The starting design is a small helical binder of 89 residues, modelled against a helix-turn-helix transcriptional regulator from Alphaproteobacteria.

Target sequence: MSELERSQQPESGPARNEGDVTLSPRQTECLFWVQEGKSSRDIGVILGVSHRIVERHVFRACQKLGVKTRLQAVIRARTLGIISDPPRSDRRPRYT

Starting binder: SNALMNDLADFTDEAISEIIRRQGPGASEKSVEREVKAALRVATRERGKKIGLNLSEKDIDEIIKELMKEFGEVFAIYFEDFEQRLAAQ

A model of the two together, with the target as the first chain:
């Protein structure tokens, strides 16, 4: 009679946000560069892989985080502490 | 809830990359897929045991089938990347 446990039935999936998502190192690296405003092609150059591999990693990160867009993935990953916030708002000197 | 499947998908990505590299320029998608499935069967059994699951061979077959369906076009992506890296050498 584990049916009393049925009261915990999450509907069509995790009804709650889980804080135990683990991204692979490559997935984490890709989201860090997405946060820095890099395109998949830019990230591919940075990491030494094709942009299609980068897109794969971002897609997997989105799946694991339960989100649909790369921006949502960055925000969720920050919230979960998987990636750190970017350095202050001044990534590029505007006048130098 | 899908921690095992996420772990196995990460394993699959790494396995594809490593097996292509090990088989070298003569690798085919079919040969790589066969070896990936073999590695995945072992990993599924072992990692399932680690979290308290005693998966039957039928359960393992179904898990591998789902992962291979998900990875349908992914093999080509890793092959393309490998060829690019060889051309840069």
């Amino acid at each position: 009679m584990s049916e009393l446990e049925r009261s915990q039935q999450p509907e069509s999936g995790p009804a709650r946000n889980e804080g135990d998502v683990t991204l692979s190192p490559r997935q984490t690296e890709c989201l860090f560069w997405v946060q820095e405003g890099k395109s998949s092609r830019d990230i591919g150059v940075i990491l030494g892989v094709s942009h299609r591999i980068v897109e794969r990693h971002v897609f997997r990160a989105c799946q694991k985080l339960g989100v649909k867009t790369r921006l949502q993935a960055v925000i969720r990953a920050r919230t979960l502490g998987i990636i750190s916030d970017p350095p202050r708002s001044d990534r590029r000197p505007r006048y130098t | 809830s899908n921690a095992l499947m996420n772990d196995l998908a990460d394993f699959t990505d790494e396995a594809i990359s490593e097996i292509i590299r090990r088989q070298g320029p003569g690798a085919s998608e079919k040969s790589v897929e066969r070896e990936v499935k073999a590695a995945l069967r072992v990993a599924t059994r072992e990692r399932g045991k680690k979290i308290g699951l005693n998966l039957s061979e039928k359960d393992i077959d179904e898990i591998i089938k789902e992962l291979m369906k998900e990875f349908g076009e992914v093999f080509a992506i890793y092959f393309e990347d490998f060829e690019q890296r060889l051309a840069a050498q």

The binder meets the target with its first and third helices. On the first, N6 and D10 face the target's R60 and K64, D10 also reaches the target's Q27, and D13 pairs with the target's R56. On the third, F71 and V74 rest against that same R56, while I77, Y78, E80 and D81 gather around the target's R52 and I53. The binder's D81 and R85 also form hydrogen bonds to the backbone of a target loop, at S50 and G48 respectively.

All structures and outcomes here come from computation, and nothing has been measured in the lab. Each trial mutates the current lead, the best design up to that point, and is compared with it.

What happens when the binder goes from D to M at position 81? The design ranks far worse. D81, on the third helix, accepts a hydrogen bond from the backbone of the target's S50 and lies against I53. Methionine is greasy enough for an isoleucine neighbor but a poor substitute for a carboxylate at a backbone NH, and with it the binder can no longer be placed reliably. That suggests the hydrogen bond helps position the helix.

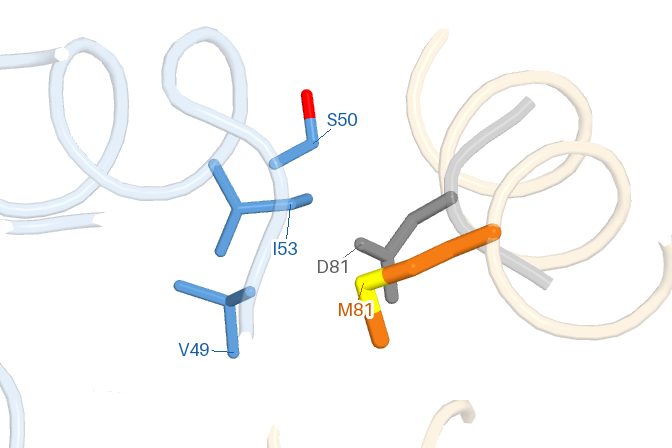
D to M at binder position 81 beside the target's V49, S50 and I53, with the old side chain gray, the new one orange and target residues blue. Each close-up shows one of several predicted models, with close polar atoms joined by dashes; the text goes by what most predictions agree on, which may be fewer bonds.

How does E to N at position 80 fare? It comes out behind in the prediction. The binder's E80 forms a salt bridge with the target's R52, whereas the shorter, neutral asparagine makes no lasting contact with the target. Losing that charge pair is the likely cost, and the starting design remains the lead.

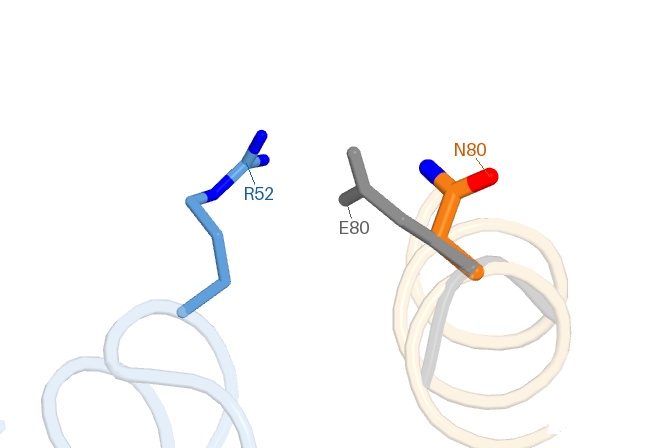
E to N at binder position 80, with the target's R52.

Over on the first helix, what does D to M at position 10 do? The modelled interface deteriorates sharply. The binder's D10 hydrogen-bonds to the target's Q27 and forms salt bridges with R60 and K64. Methionine offers no charge to this polar, positive patch, which may be why the prediction finds no dependable arrangement of the two proteins.

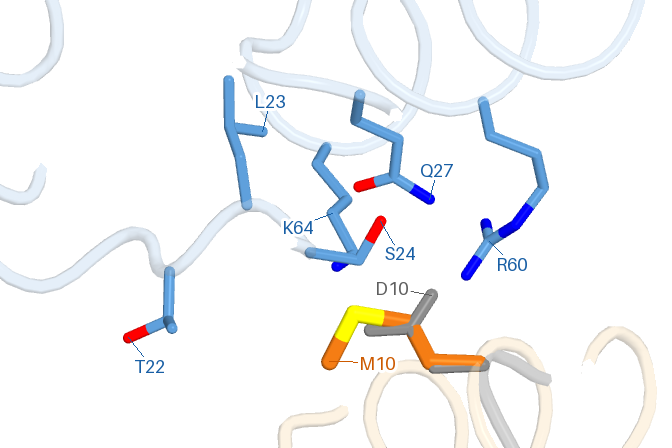
D to M at binder position 10, with the variant laid onto the earlier design's pose, near the target's S24, Q27, R60 and K64.

And D to E at position 10? This too ranks far worse, again leaving the binder's placement uncertain. Glutamate keeps the negative charge but carries it one methylene farther out. Charge alone is evidently not enough, and aspartate's shorter reach may be what lets it meet the target's Q27, R60 and K64 together.

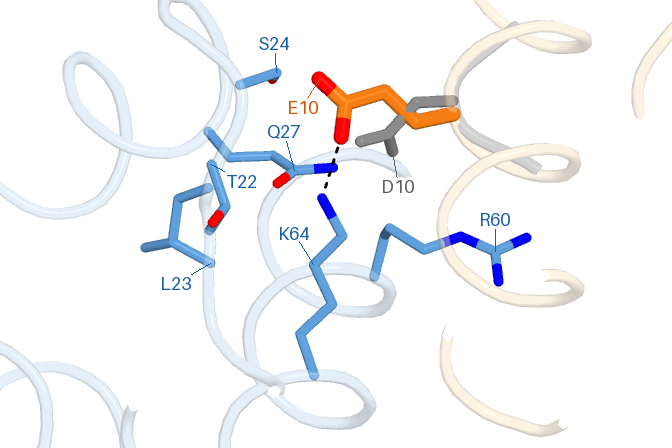
D to E at binder position 10, with target residues including Q27, R60 and K64.

What comes of pairing A to G at position 76 with R to K at position 85? The pair comes out ahead in the prediction and becomes the current lead. Both sit on the binder's third helix. Position 76 has no persistent contact with the target as either residue, and K85 donates a hydrogen bond to the backbone of the target's G48 just as R85 does. The contacts do not explain the gain, and this trial alone cannot divide the credit.

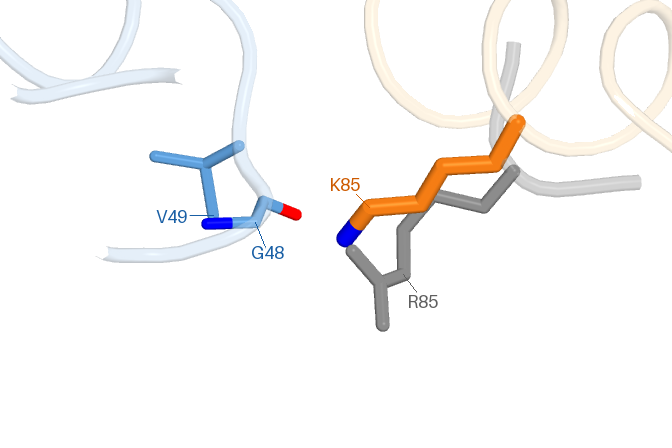
R to K at binder position 85, beside the target's G48 and V49.

What if K to R at position 85 restores the original residue, with G76 kept? The design ranks worse, so K85 stays. This comparison isolates position 85 and shows that lysine is preferred alongside G76, though it leaves the glycine's own value open. Both side chains bond to the backbone of the target's G48. Lysine's compact tip may suit the loop better than arginine's broad one, but that is conjecture.

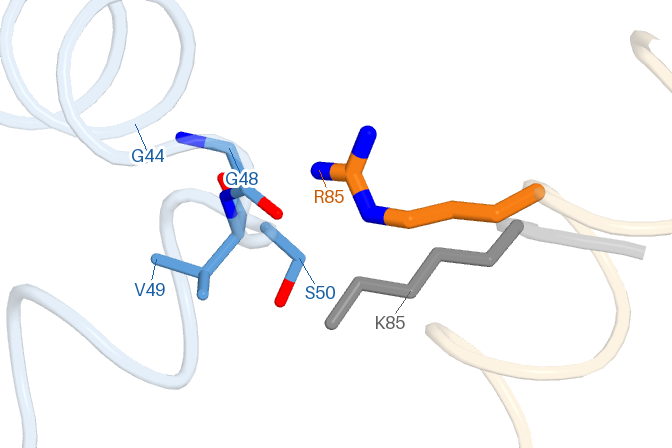
K to R at binder position 85, with the target's G44, G48, V49 and S50.

How does the first helix respond to A to V at position 9? The ranking is essentially unchanged. The binder's A9 only grazes the target's R60, while the larger valine settles against it, and the binder's N6 picks up a hydrogen bond to that arginine. The extra contact brings no clear predicted benefit, and the lead keeps alanine.

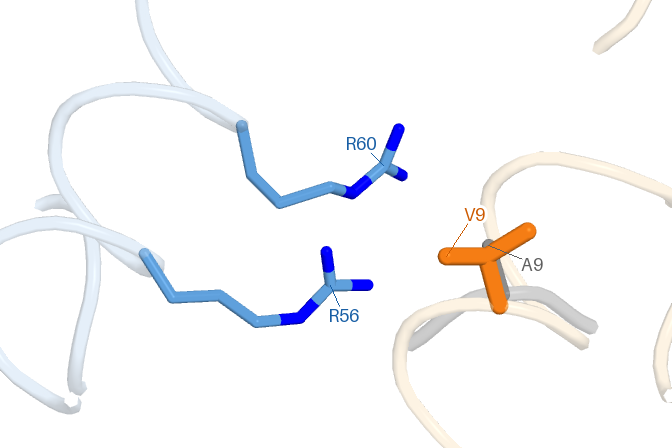
A to V at binder position 9, near the target's R56 and R60.

What about E to K at position 62? The modelled interface improves, and K62 joins the lead. This position on the binder's third helix stays clear of the target before and after, and the change seen elsewhere is that the binder's D81 no longer rests against the target's S50. Neither observation accounts for the result. Reversing a charge could alter interactions within the binder, so the effect may be indirect.

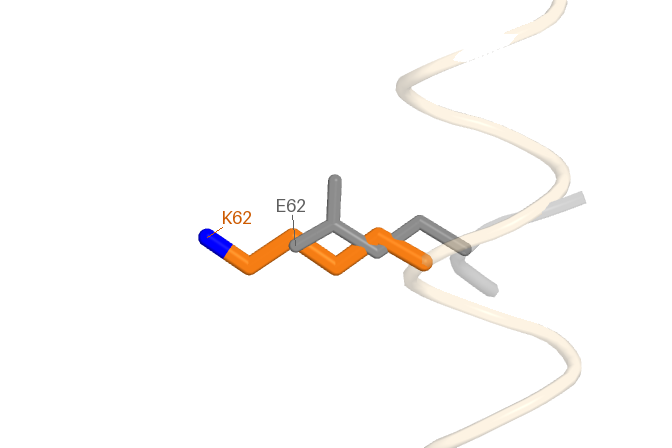
E to K at binder position 62, with no target residue close enough to be drawn.

How do A to D at position 3 and V to Y at position 74 do together? They come out far behind in the prediction. The binder's A3, at the start of the first helix, has no regular partner on the target, but D3 puts a negative charge close to the target's D20. On the third helix, Y74 leans on the target's R56 as valine does, and the binder's E70 gains a salt bridge to that arginine. Repulsion at position 3 and tyrosine's bulk are both plausible causes, and the trial cannot separate them. Neither mutation is kept.

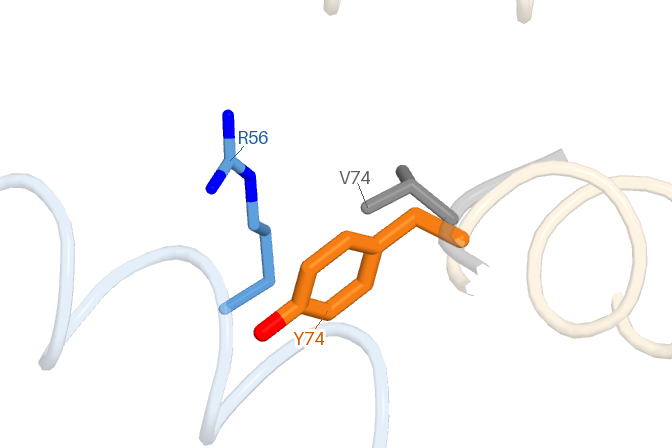
V to Y at binder position 74 beside the target's R56, with the old binder laid onto the new pose.

What follows from A to P at position 9 combined with D to N at position 10? The design ranks far worse, and no trustworthy complex emerges. Proline replaces an alanine that just brushes the target's R60, and it tends to disrupt helices because it lacks a backbone NH. Asparagine removes the charge that the binder's D10 offers to the target's R60 and K64. Either mutation could be responsible.

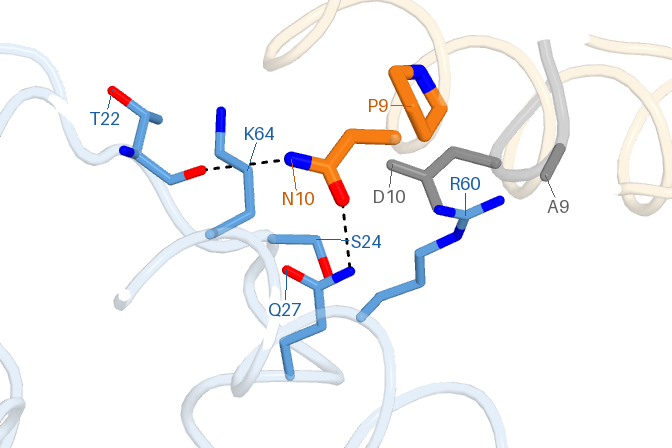
A to P at binder position 9 and D to N at position 10, with target residues including Q27, R60 and K64.

Does A to S at position 9 make a difference? The design holds about level with the lead, which stays as it is. Serine skims the target's R60 much as alanine does, and elsewhere the binder's E70 pairs with the target's R56. With alanine, valine and serine all ranking alike, this position seems to be a tolerant edge of the interface.

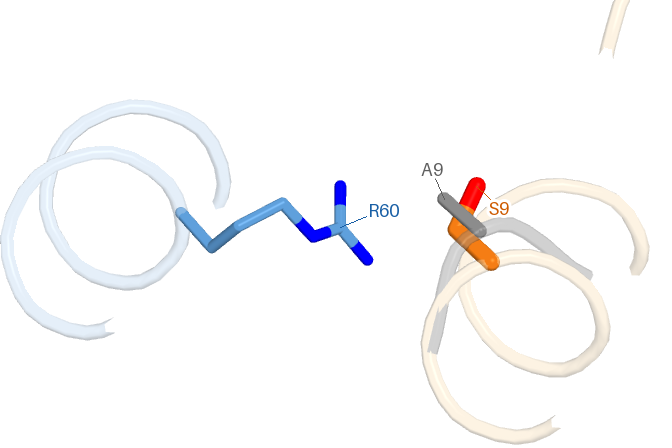
A to S at binder position 9, with the target's R60.

Back on the third helix, what is the effect of I to L at position 77? The prediction rates the two about equally. The binder's I77 nestles against the target's R52 and I53, while leucine contacts R52 and R56. Arginine has a hydrocarbon stem beneath its charged tip, so leucine plausibly trades one nonpolar contact for another. The lead retains isoleucine.

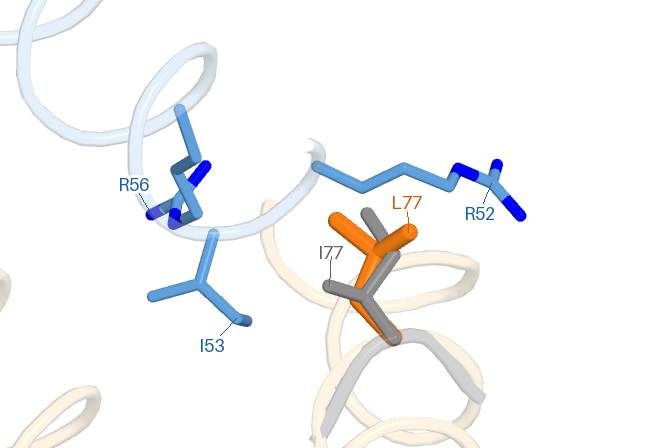
I to L at binder position 77, among the target's R52, I53 and R56.

Where does T to Q at position 12 leave the design? It ranks better and takes over as the current lead. Neither residue at this spot on the first helix has a sustained contact with the target, but things shift on the third helix. The binder's E70 forms a salt bridge with the target's R56, D81 rests against the target's S50 again, and K85 re-forms its hydrogen bond to the backbone of the target's G48. Meanwhile, the binder's F71 loses touch with R56.

Glutamine generally suits a helix better than threonine does, so it may help the binder hold its shape. The E70 salt bridge is unlikely to be the whole explanation, since it also appears in variants that rank level or far worse.

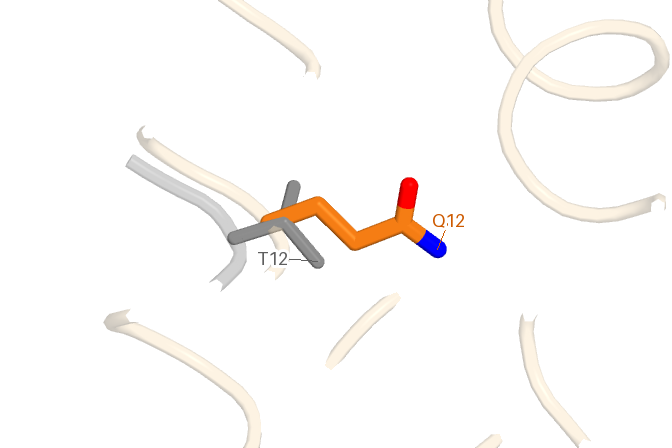
T to Q at binder position 12, where no target residue is near enough to be drawn.

What does D to N at position 10 do on its own? The modelled interface deteriorates badly. The binder's N10 still hydrogen-bonds to the target's Q27 and touches K64, but it cannot form aspartate's salt bridges. The binder's D13 and E70 now pair with the target's R60, while N6 loses its backbone hydrogen bond to that residue, and the new pairings do not make up the difference. Asparagine keeps the size without the charge, and glutamate keeps the charge without the size, so this site appears to need both. D10 stays.

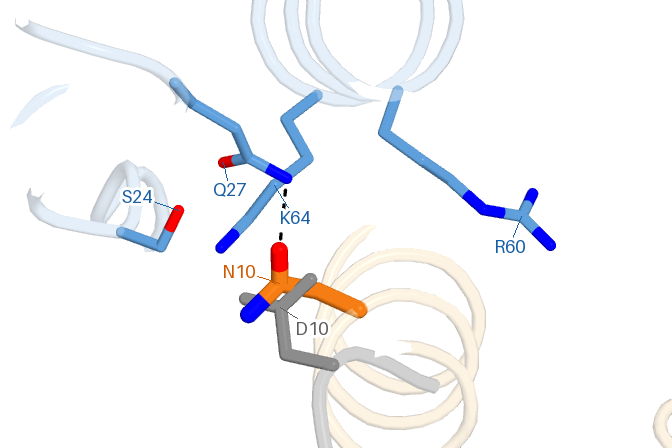
D to N at binder position 10, with the target's S24, Q27, R60 and K64.

How does I to K at position 77 compare? It comes out behind the lead in the prediction. Where the binder's isoleucine sits snugly against the target's R52 and I53, lysine makes only glancing contact with those two and R56. It probably loses nonpolar packing while also bringing a positive charge close to the target's arginines.

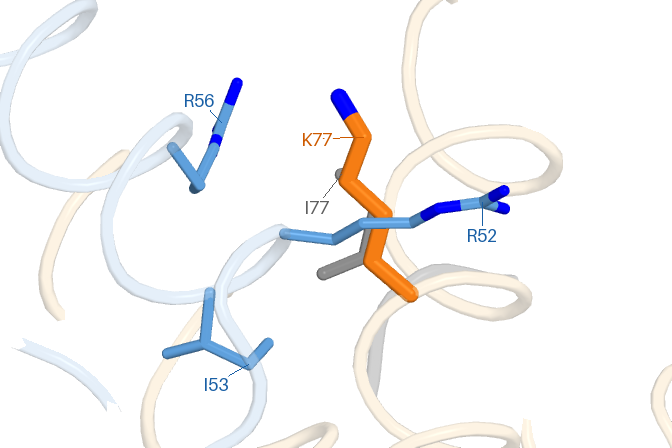
I to K at binder position 77, near the target's R52, I53 and R56.

And what of I to Y at position 77? Tyrosine ranks far worse. It lies against the target's R52 and R56 in place of R52 and I53, and the binder's K85 loses its hydrogen bond to the backbone of the target's G48. Leucine makes the same change of neighbors without a penalty, so leaving I53 is unlikely to be the cause by itself. More likely, the large ring disturbs how the third helix sits.

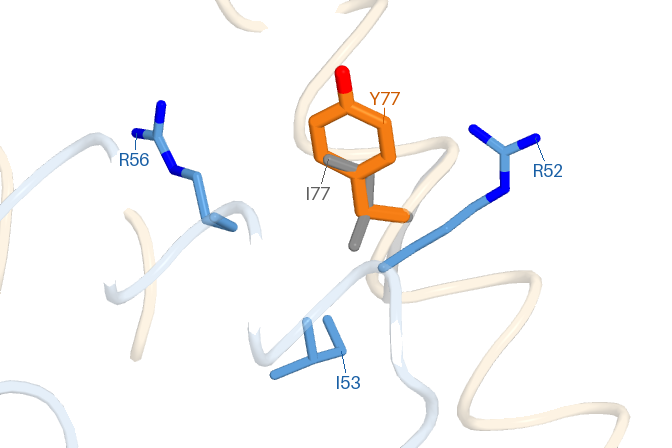
I to Y at binder position 77, with the target's R52, I53 and R56.

The best design overall carries T to Q at position 12, E to K at position 62, A to G at position 76 and R to K at position 85. It ranks far better than the starting design, and its interface is predicted with confidence.

Final binder: SNALMNDLADFQDEAISEIIRRQGPGASEKSVEREVKAALRVATRERGKKIGLNLSEKDIDKIIKELMKEFGEVFGIYFEDFEQKLAAQ

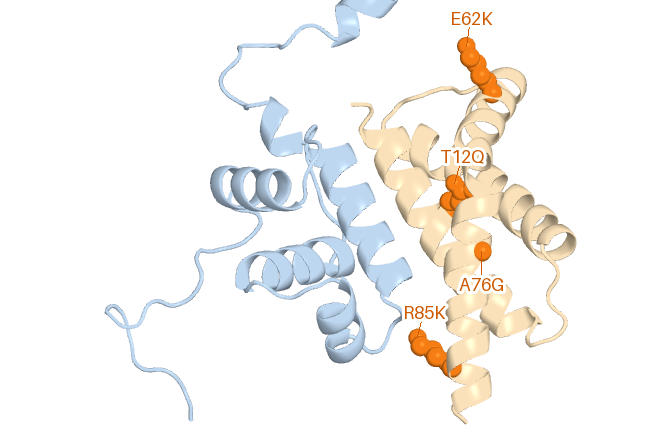
The whole final complex, with the target pale blue, the binder pale orange and the side chains that differ from the start shown as orange spheres.

Against this target, the predictions favor acidic side chains placed precisely along a positively charged helix. The clearest case is aspartate at binder position 10, facing the target's Q27, R60 and K64, where longer or neutral replacements all fare much worse. The binder's E80 is favored opposite the target's R52. In the final model, the binder's D13 and E70 pair with the target's R56, N6 meets R60 and K64, and Y78 lies against I53, though no trial changes these residues.

At the target's loop, the predictions favor aspartate at binder position 81 for the backbone of S50, and lysine over arginine at position 85 for the backbone of G48. Binder position 77 does best with a medium-sized aliphatic residue, isoleucine or leucine, beside the target's R52, while position 9 accepts several small side chains. Q12 and K62 are favored too, despite making no direct contact.

The predictions argue against removing the acids at binder positions 10, 80 and 81, and against lysine or tyrosine at position 77. Aspartate at position 3, tyrosine at 74 and proline at 9 also call for caution, although each is seen only alongside another mutation.